A tryptophan on a helix near the C-terminus is the most distinctive residue of this site on a bacterial response regulator receiver protein. It shares the surface with a loop phenylalanine and several charged side chains. All structures and outcomes described here are model predictions, and none is an experimental measurement.

Target sequence: MPGDILVVDDEPSMLDLLKKIFEDEGYNVVTASNAYEAIKATHKNNFYVIYLDLNMPDTNGVELCRKIREKNQFAWITAITGARSLFEINECREAGFDDYYTKPFDIEVILGNTEKAFARIERWKLSK

Starting design, an 83-residue minibinder: SNEEMLEEIRENAFPDEPEAFEIFREIAEEATREQWRDIRLFLYADYDSDEERRELLLRLVRKAAEAGEDSVEAFFRGIREAL

Here is the predicted structure of the unmutated complex.
Amino acid sequence: MPGDILVVDDEPSMLDLLKKIFEDEGYNVVTASNAYEAIKATHKNNFYVIYLDLNMPDTNGVELCRKIREKNQFAWITAITGARSLFEINECREAGFDDYYTKPFDIEVILGNTEKAFARIERWKLSK
Amino acid sequence: SNEEMLEEIRENAFPDEPEAFEIFREIAEEATREQWRDIRLFLYADYDSDEERRELLLRLVRKAAEAGEDSVEAFFRGIREAL
């Protein structure tokens, strides 16, 4: 499925890890290392699952989510962050994030949540 | 795109119900990003059948239409109660 997952993180090792893990499960993954690349990717493909790192240089991950939501209200967008404050969680919810994980995260949990999201999204795509 | 996904909702949840779909679309256009999360949770929840989800969504839209100016708040109250 073209453009299934978008992963946005400035750390190349994180992009490589998540891309490998998701591709091994049969997903198509696009990676982006900053906001410009992420927005460009969203103009080329419709993503149904998006992972966004909040702690990137020169990129406000919360504002990036708001911008993505201008054109996509149906993707399941998950924040990845080193912050655990309630204000950051409330701000993420207002920006349109659906879920939140703190680094370091459990890979099995990420895979499970991704699988659930796609199983339900695919049901909407099966009309006809 | 939002337009493509709204069309899929029309086909799946509002077949032969153009008036109800229009009301849903108007509610969705006024919804906040937080309210849209409630829509996603509702659409993606586990149901015994797709028909159960369709009938519930249609009922919620029709009840919201009866609320008039409060239709958006009534719809999202109903969505949260269903979750």

The binder's first and third helices lie against target Phe74 and Trp124, and its fourth helix reaches target Arg123. Each trial edits the parent, the best design up to that point.

Trial 1 makes E8I in the first helix, where Glu8 rests against target Lys125. Relative to the parent, the edit strengthens the predicted association. Ile8 keeps that contact and adds target Trp124, probably because a branched hydrocarbon suits both the indole ring and the lysine's aliphatic stem. E8I is carried forward.

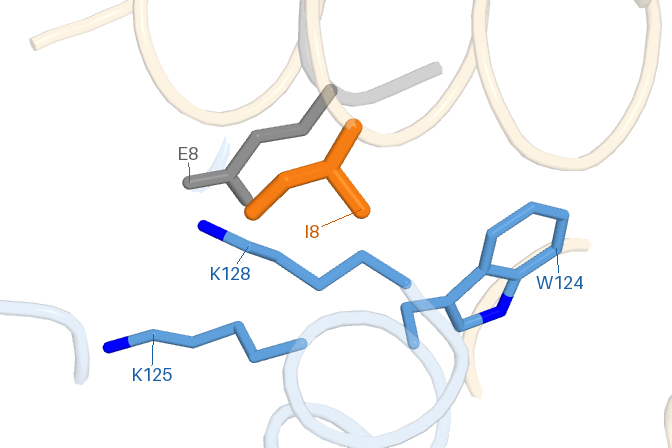
E8I beside target Trp124 and Lys125, with the old side chain gray, the new one orange and target residues blue. In every panel, a dashed line is a polar contact in that particular model; only those that persist from model to model count as bonds in the text.

Trial 2 makes Y47G/R54K. Binder Tyr47, in a loop, lies against target Arg123 and hydrogen-bonds to it and to Trp124, while binder Arg54 touches Trp124 from the fourth helix. The predicted change in binding is a decrease. Lys54 still meets the tryptophan, but Gly47 holds no steady contact. Losing the tyrosine is the likelier cause, although neither edit is tested alone.

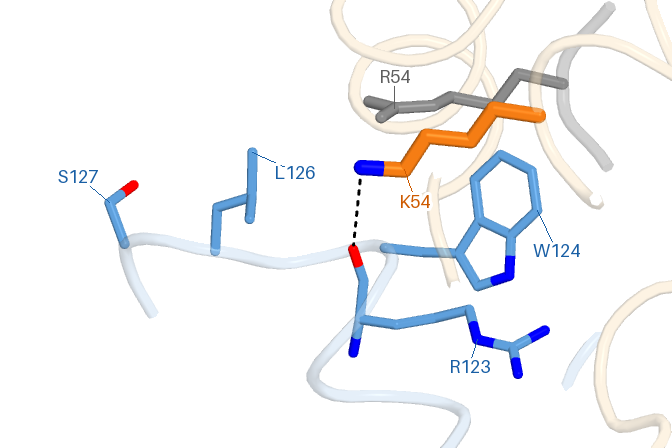
R54K near target Arg123 and Trp124.

Trial 3 makes N12Q/R33A. Binder Asn12, in the first helix, touches target Trp124 and Ser127. Binder Arg33, in the third, forms a salt bridge with target Glu94 but also lies against the like-charged Arg66. The pair is expected to improve binding. Gln12 adds a hydrogen bond to the Ser127 backbone, and Ala33 touches only Glu94. Longer reach at 12, relief of repulsion at 33, or both may be responsible. Both edits join the parent.

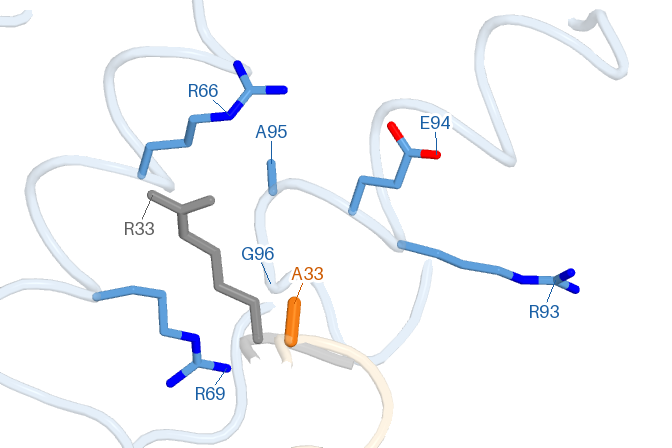
R33A facing target Arg66, Arg69 and Glu94.

Trial 4 makes L6I, where the first-helix leucine sits against target Phe74. Swapped into the parent, the change impairs modelled binding. Ile6 still meets the ring, but the hydrogen bonds from binder Gln12 to target Ser127 and binder Tyr47 to target Trp124 disappear. Branching nearer the backbone may shift the helix.

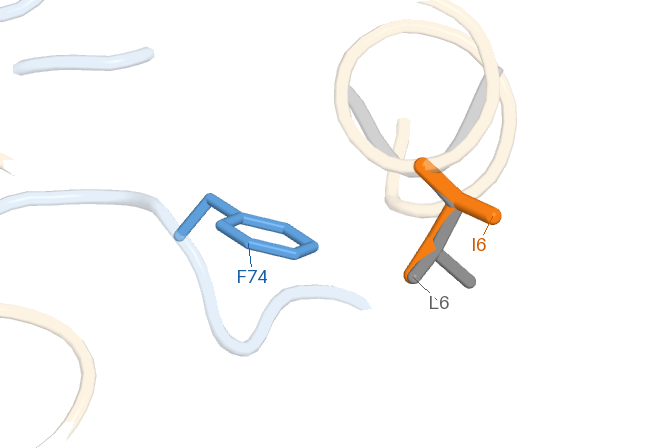
L6I next to target Phe74.

Trial 5 makes T32S/A33N. Binder Thr32 is a loop residue without a steady target contact, and Ala33 touches target Glu94. The predicted association is far weaker than the parent's. Ser32 also stays clear of the target, while Asn33 meets target Arg69 and hydrogen-bonds to Gln73 and the Ala95 backbone. Binder Glu4 loses target Tyr48, suggesting that the new bonds come at the first helix's expense.

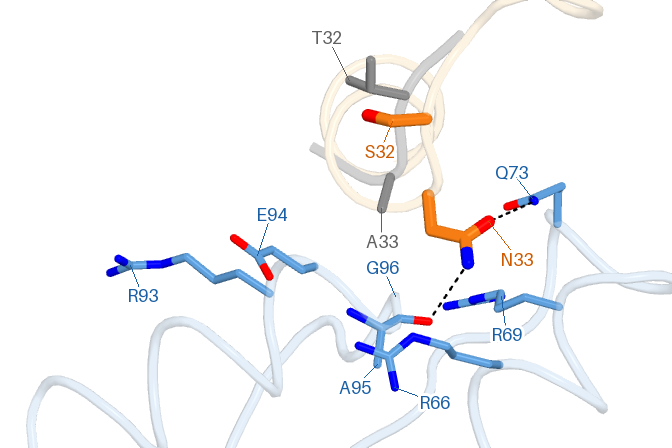
T32S/A33N near target Arg69, Gln73 and Ala95.

Trial 6 makes A33N/L57F, replacing the alanine beside target Glu94 and a fourth-helix leucine that grazes target Trp124. The computed change in binding is a large decrease. Phe57 finds no steady partner, Asn33 repeats its hydrogen bonds, and binder Glu4 again leaves target Tyr48. Suspicion falls on the edit shared with trial 5.

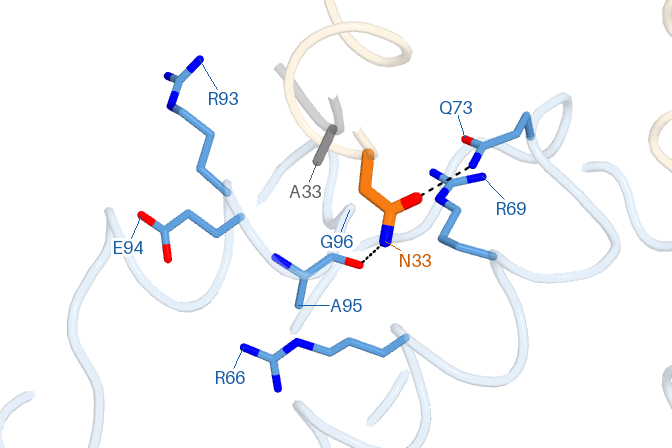
A33N among target Arg69, Gln73 and Ala95.

Trial 7 makes A33N alone, at the contact with target Glu94. The edit is expected to weaken binding greatly, so the asparagine is sufficient for a large loss. Its hydrogen bonds return, while binder Asn2 loses target Phe74 and binder Glu4 loses target Tyr48. Accommodating the larger side chain may tilt the binder away from these contacts.

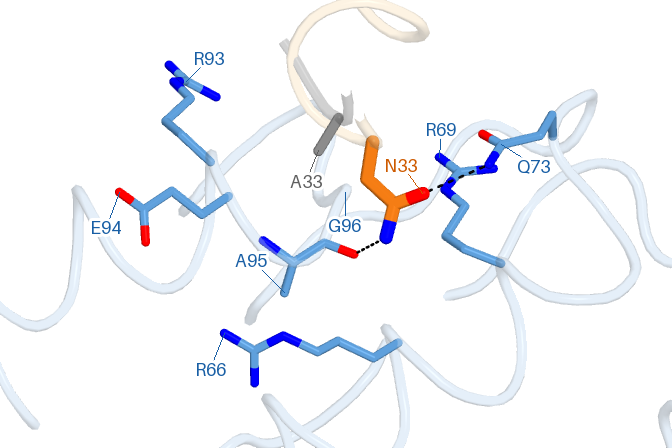
A33N with target Gln73, Glu94 and Ala95.

Trial 8 combines L6I/A33N, at the contacts with target Phe74 and Glu94 respectively. In the parent, the pair sharply impairs predicted binding. Ile6 stays on Phe74 and Asn33 bonds as before, with the same first-helix losses as in trial 7. The isoleucine apparently offers no compensation.

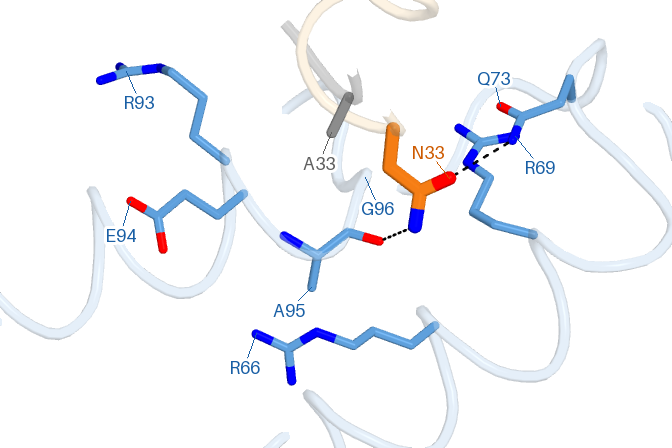
A33N beside target Arg69, Gln73 and Gly96.

Trial 9 makes R40Q/L41M in the third helix. Binder Arg40 forms a salt bridge with target Asp98, hydrogen-bonds to Gln73 and lies against Phe74 and Trp76, though the like-charged Arg69 is close. Binder Leu41 touches target Trp76. The modelled association weakens greatly, and no binding arrangement can be predicted with confidence. New contacts cannot be assigned. Glutamine's lack of charge is a plausible cause, but the methionine may contribute.

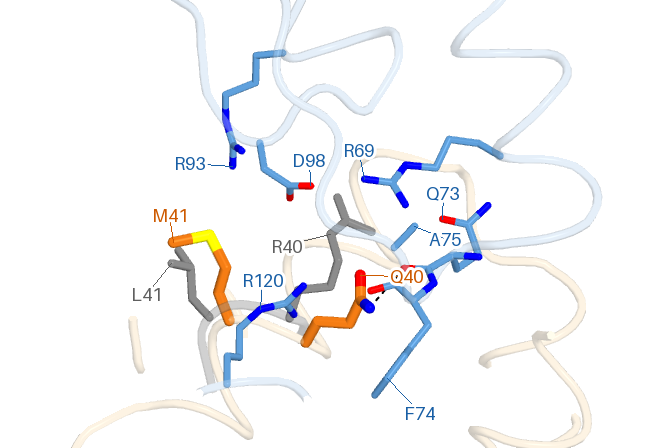
R40Q/L41M near target Gln73, Phe74 and Asp98.

Trial 10 makes E4L/A33Y. Binder Glu4, in the first helix, hydrogen-bonds to target Asn46 and Tyr48, and Ala33 touches target Glu94. The predicted effect on binding is a large decrease. Tyr33 spreads across target Arg66, Arg69, Gln73 and Glu94 through Gly96, but Leu4 makes no steady contact and binder Leu6 leaves target Phe74. Bulk at 33, lost hydrogen bonds at 4, or both could be at fault.

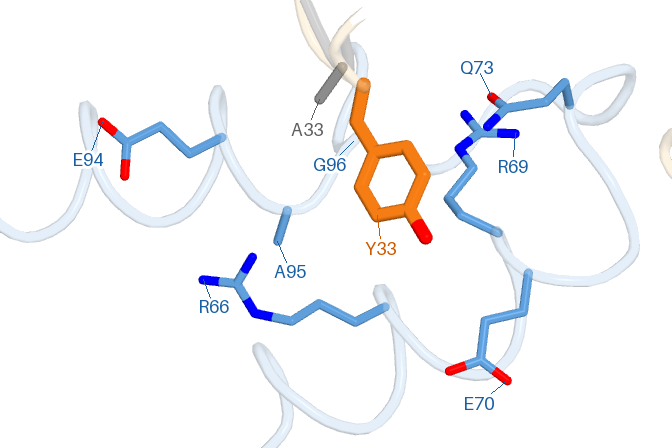
A33Y among target Arg66, Arg69, Gln73 and Glu94.

Trial 11 makes L57F alone, where the leucine brushes target Trp124. The edit is expected to weaken binding. Phe57 reaches the tryptophan no better, and binder Tyr47 loses its hydrogen bond to it. The larger ring may disturb the binder's own packing.

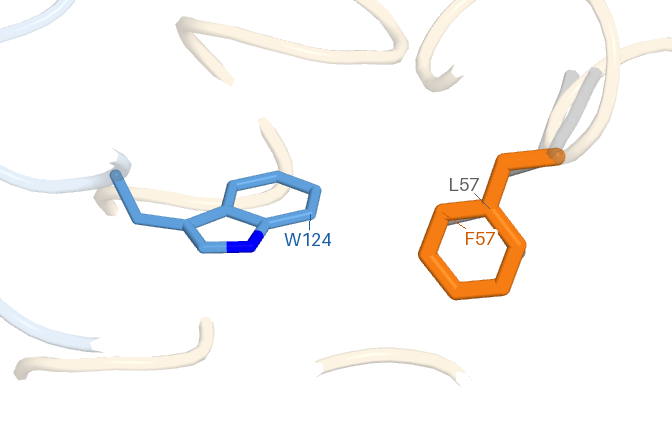
L57F near target Trp124.

Trial 12 makes R62E at a fourth-helix position with no steady target contact. The change leaves predicted binding about the same, and the parent is retained. Glu62 also stays off the target, which probably explains why charge reversal is tolerated.

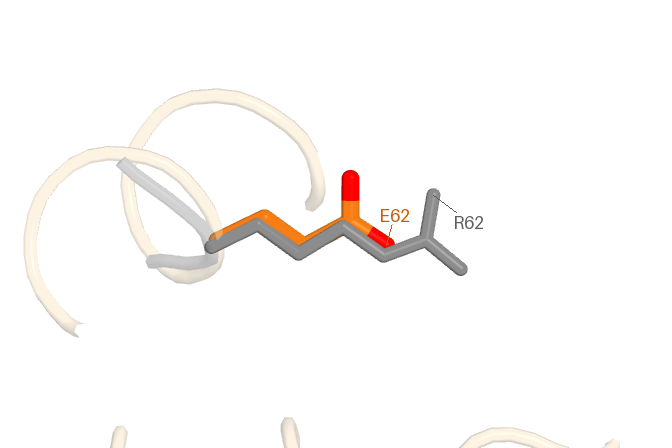
R62E, with no target residue close enough to be drawn.

Trial 13 makes I8S, replacing the isoleucine against target Trp124 and Lys125. Relative to the parent, the computed association is far weaker. Ser8 only skims target Phe74 and Trp124, and the binder shifts, its Ser1 losing target Asn46 and its Asn2 losing target Asn72. Serine seems too small and polar to hold this patch.

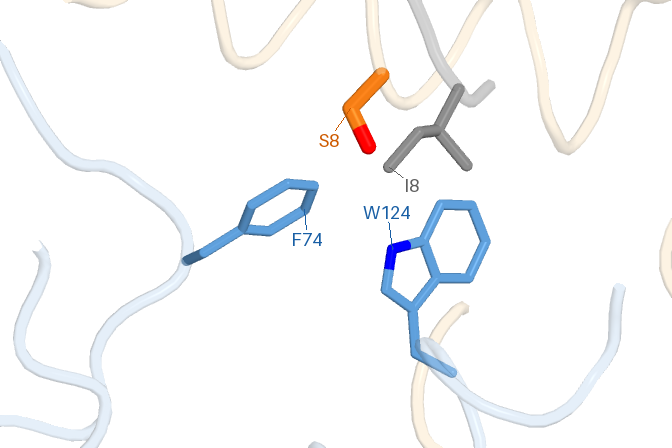
I8S near target Phe74 and Trp124, with the old binder laid onto the new pose.

Trial 14 makes D50E in the fourth helix, where the aspartate forms a salt bridge with target Arg123. The modelled change in binding is a decrease. Glu50 keeps the bridge and also lies against the arginine, but binder Tyr47 loses its backbone hydrogen bond to that residue. The extra methylene may upset the local spacing.

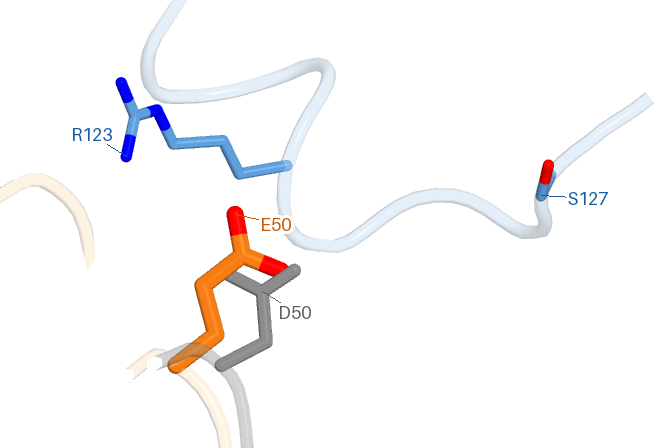
D50E with target Arg123 and Ser127.

Trial 15 makes S1Y at the binder's N-terminus, where the serine backbone hydrogen-bonds to target Asn46. The edit is expected to weaken binding. Tyr1 makes only glancing contact with target Glu70 and Lys71, and both it and binder Glu4 lack the parent's bonds to Asn46. The ring probably displaces the chain end.

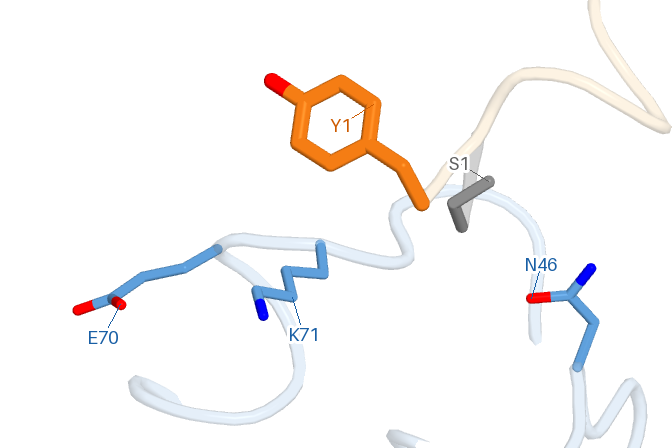
S1Y near target Asn46, Glu70 and Lys71.

Trial 16 makes I8D, at the contact with target Trp124 and Lys125. Placed in the parent, the change severely impairs predicted binding. Asp8 scarcely reaches the tryptophan and forms no salt bridge with the lysine. Together with the glutamate and serine results, this suggests that nonpolar surface matters more here than charge complementarity.

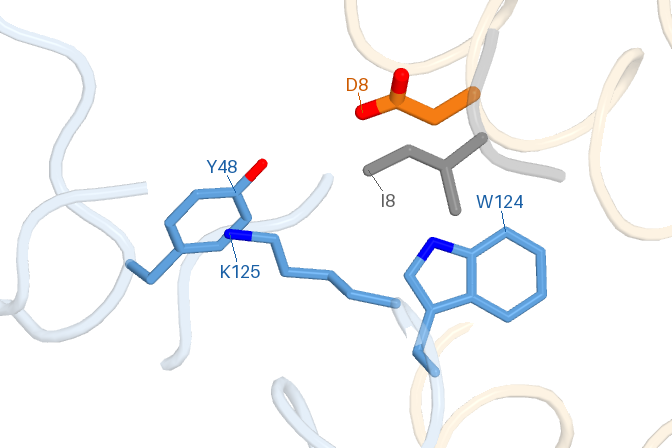
I8D near target Trp124 and Lys125.

Trial 17 makes R40I, replacing the arginine that engages target Gln73, Phe74, Trp76 and Asp98. The predicted association weakens greatly, and the model cannot place the binder reliably. This single edit shows that removing Arg40 is enough for such a loss. Like glutamine, isoleucine lacks the reach and charge that the site probably requires.

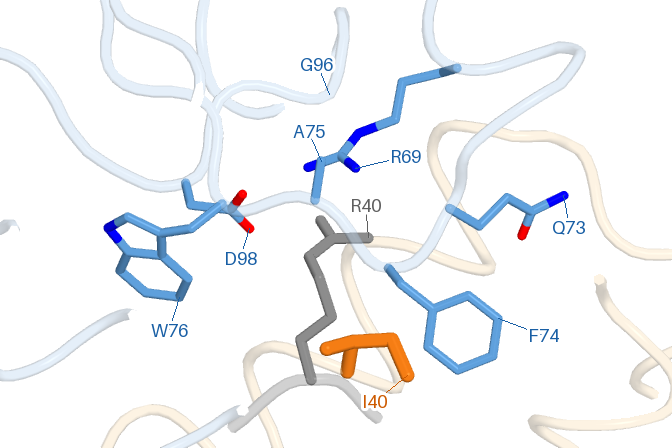
R40I near target Gln73, Phe74, Trp76 and Asp98.

The best design overall comes from trial 3 and carries E8I/N12Q/R33A. It is predicted to bind far better than the starting design, with a confidently modelled interface.

Final sequence: SNEEMLEIIREQAFPDEPEAFEIFREIAEEATAEQWRDIRLFLYADYDSDEERRELLLRLVRKAAEAGEDSVEAFFRGIREAL

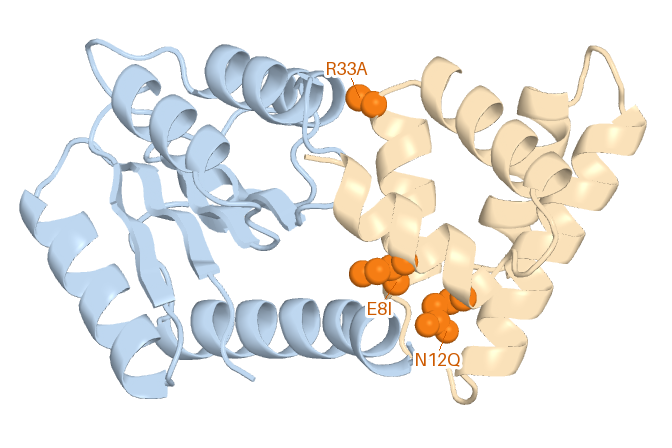
The whole final complex, with the target pale blue, the binder pale orange and side chains that differ from the start as orange spheres.

The predictions favor a binder that covers target Phe74 and Trp124 with nonpolar side chains. Isoleucine is preferred at binder position 8 and leucine at 6, alongside the untested Met5, Ile9, Trp36 and Leu43. Among polar contacts, they favor arginine at 40 for target Asp98 and Gln73, and aspartate at 50 for target Arg123. Binder Glu4, Gln12 and Tyr47 supply further hydrogen bonds, although each is varied only alongside another edit.

Position 33 fares best as alanine, and its larger replacements gain local contacts in designs predicted to bind less well. The predictions also argue against short polar or acidic residues at 8, uncharged substitutes at 40, a longer acid at 50, and aromatic rings at 1 or 57.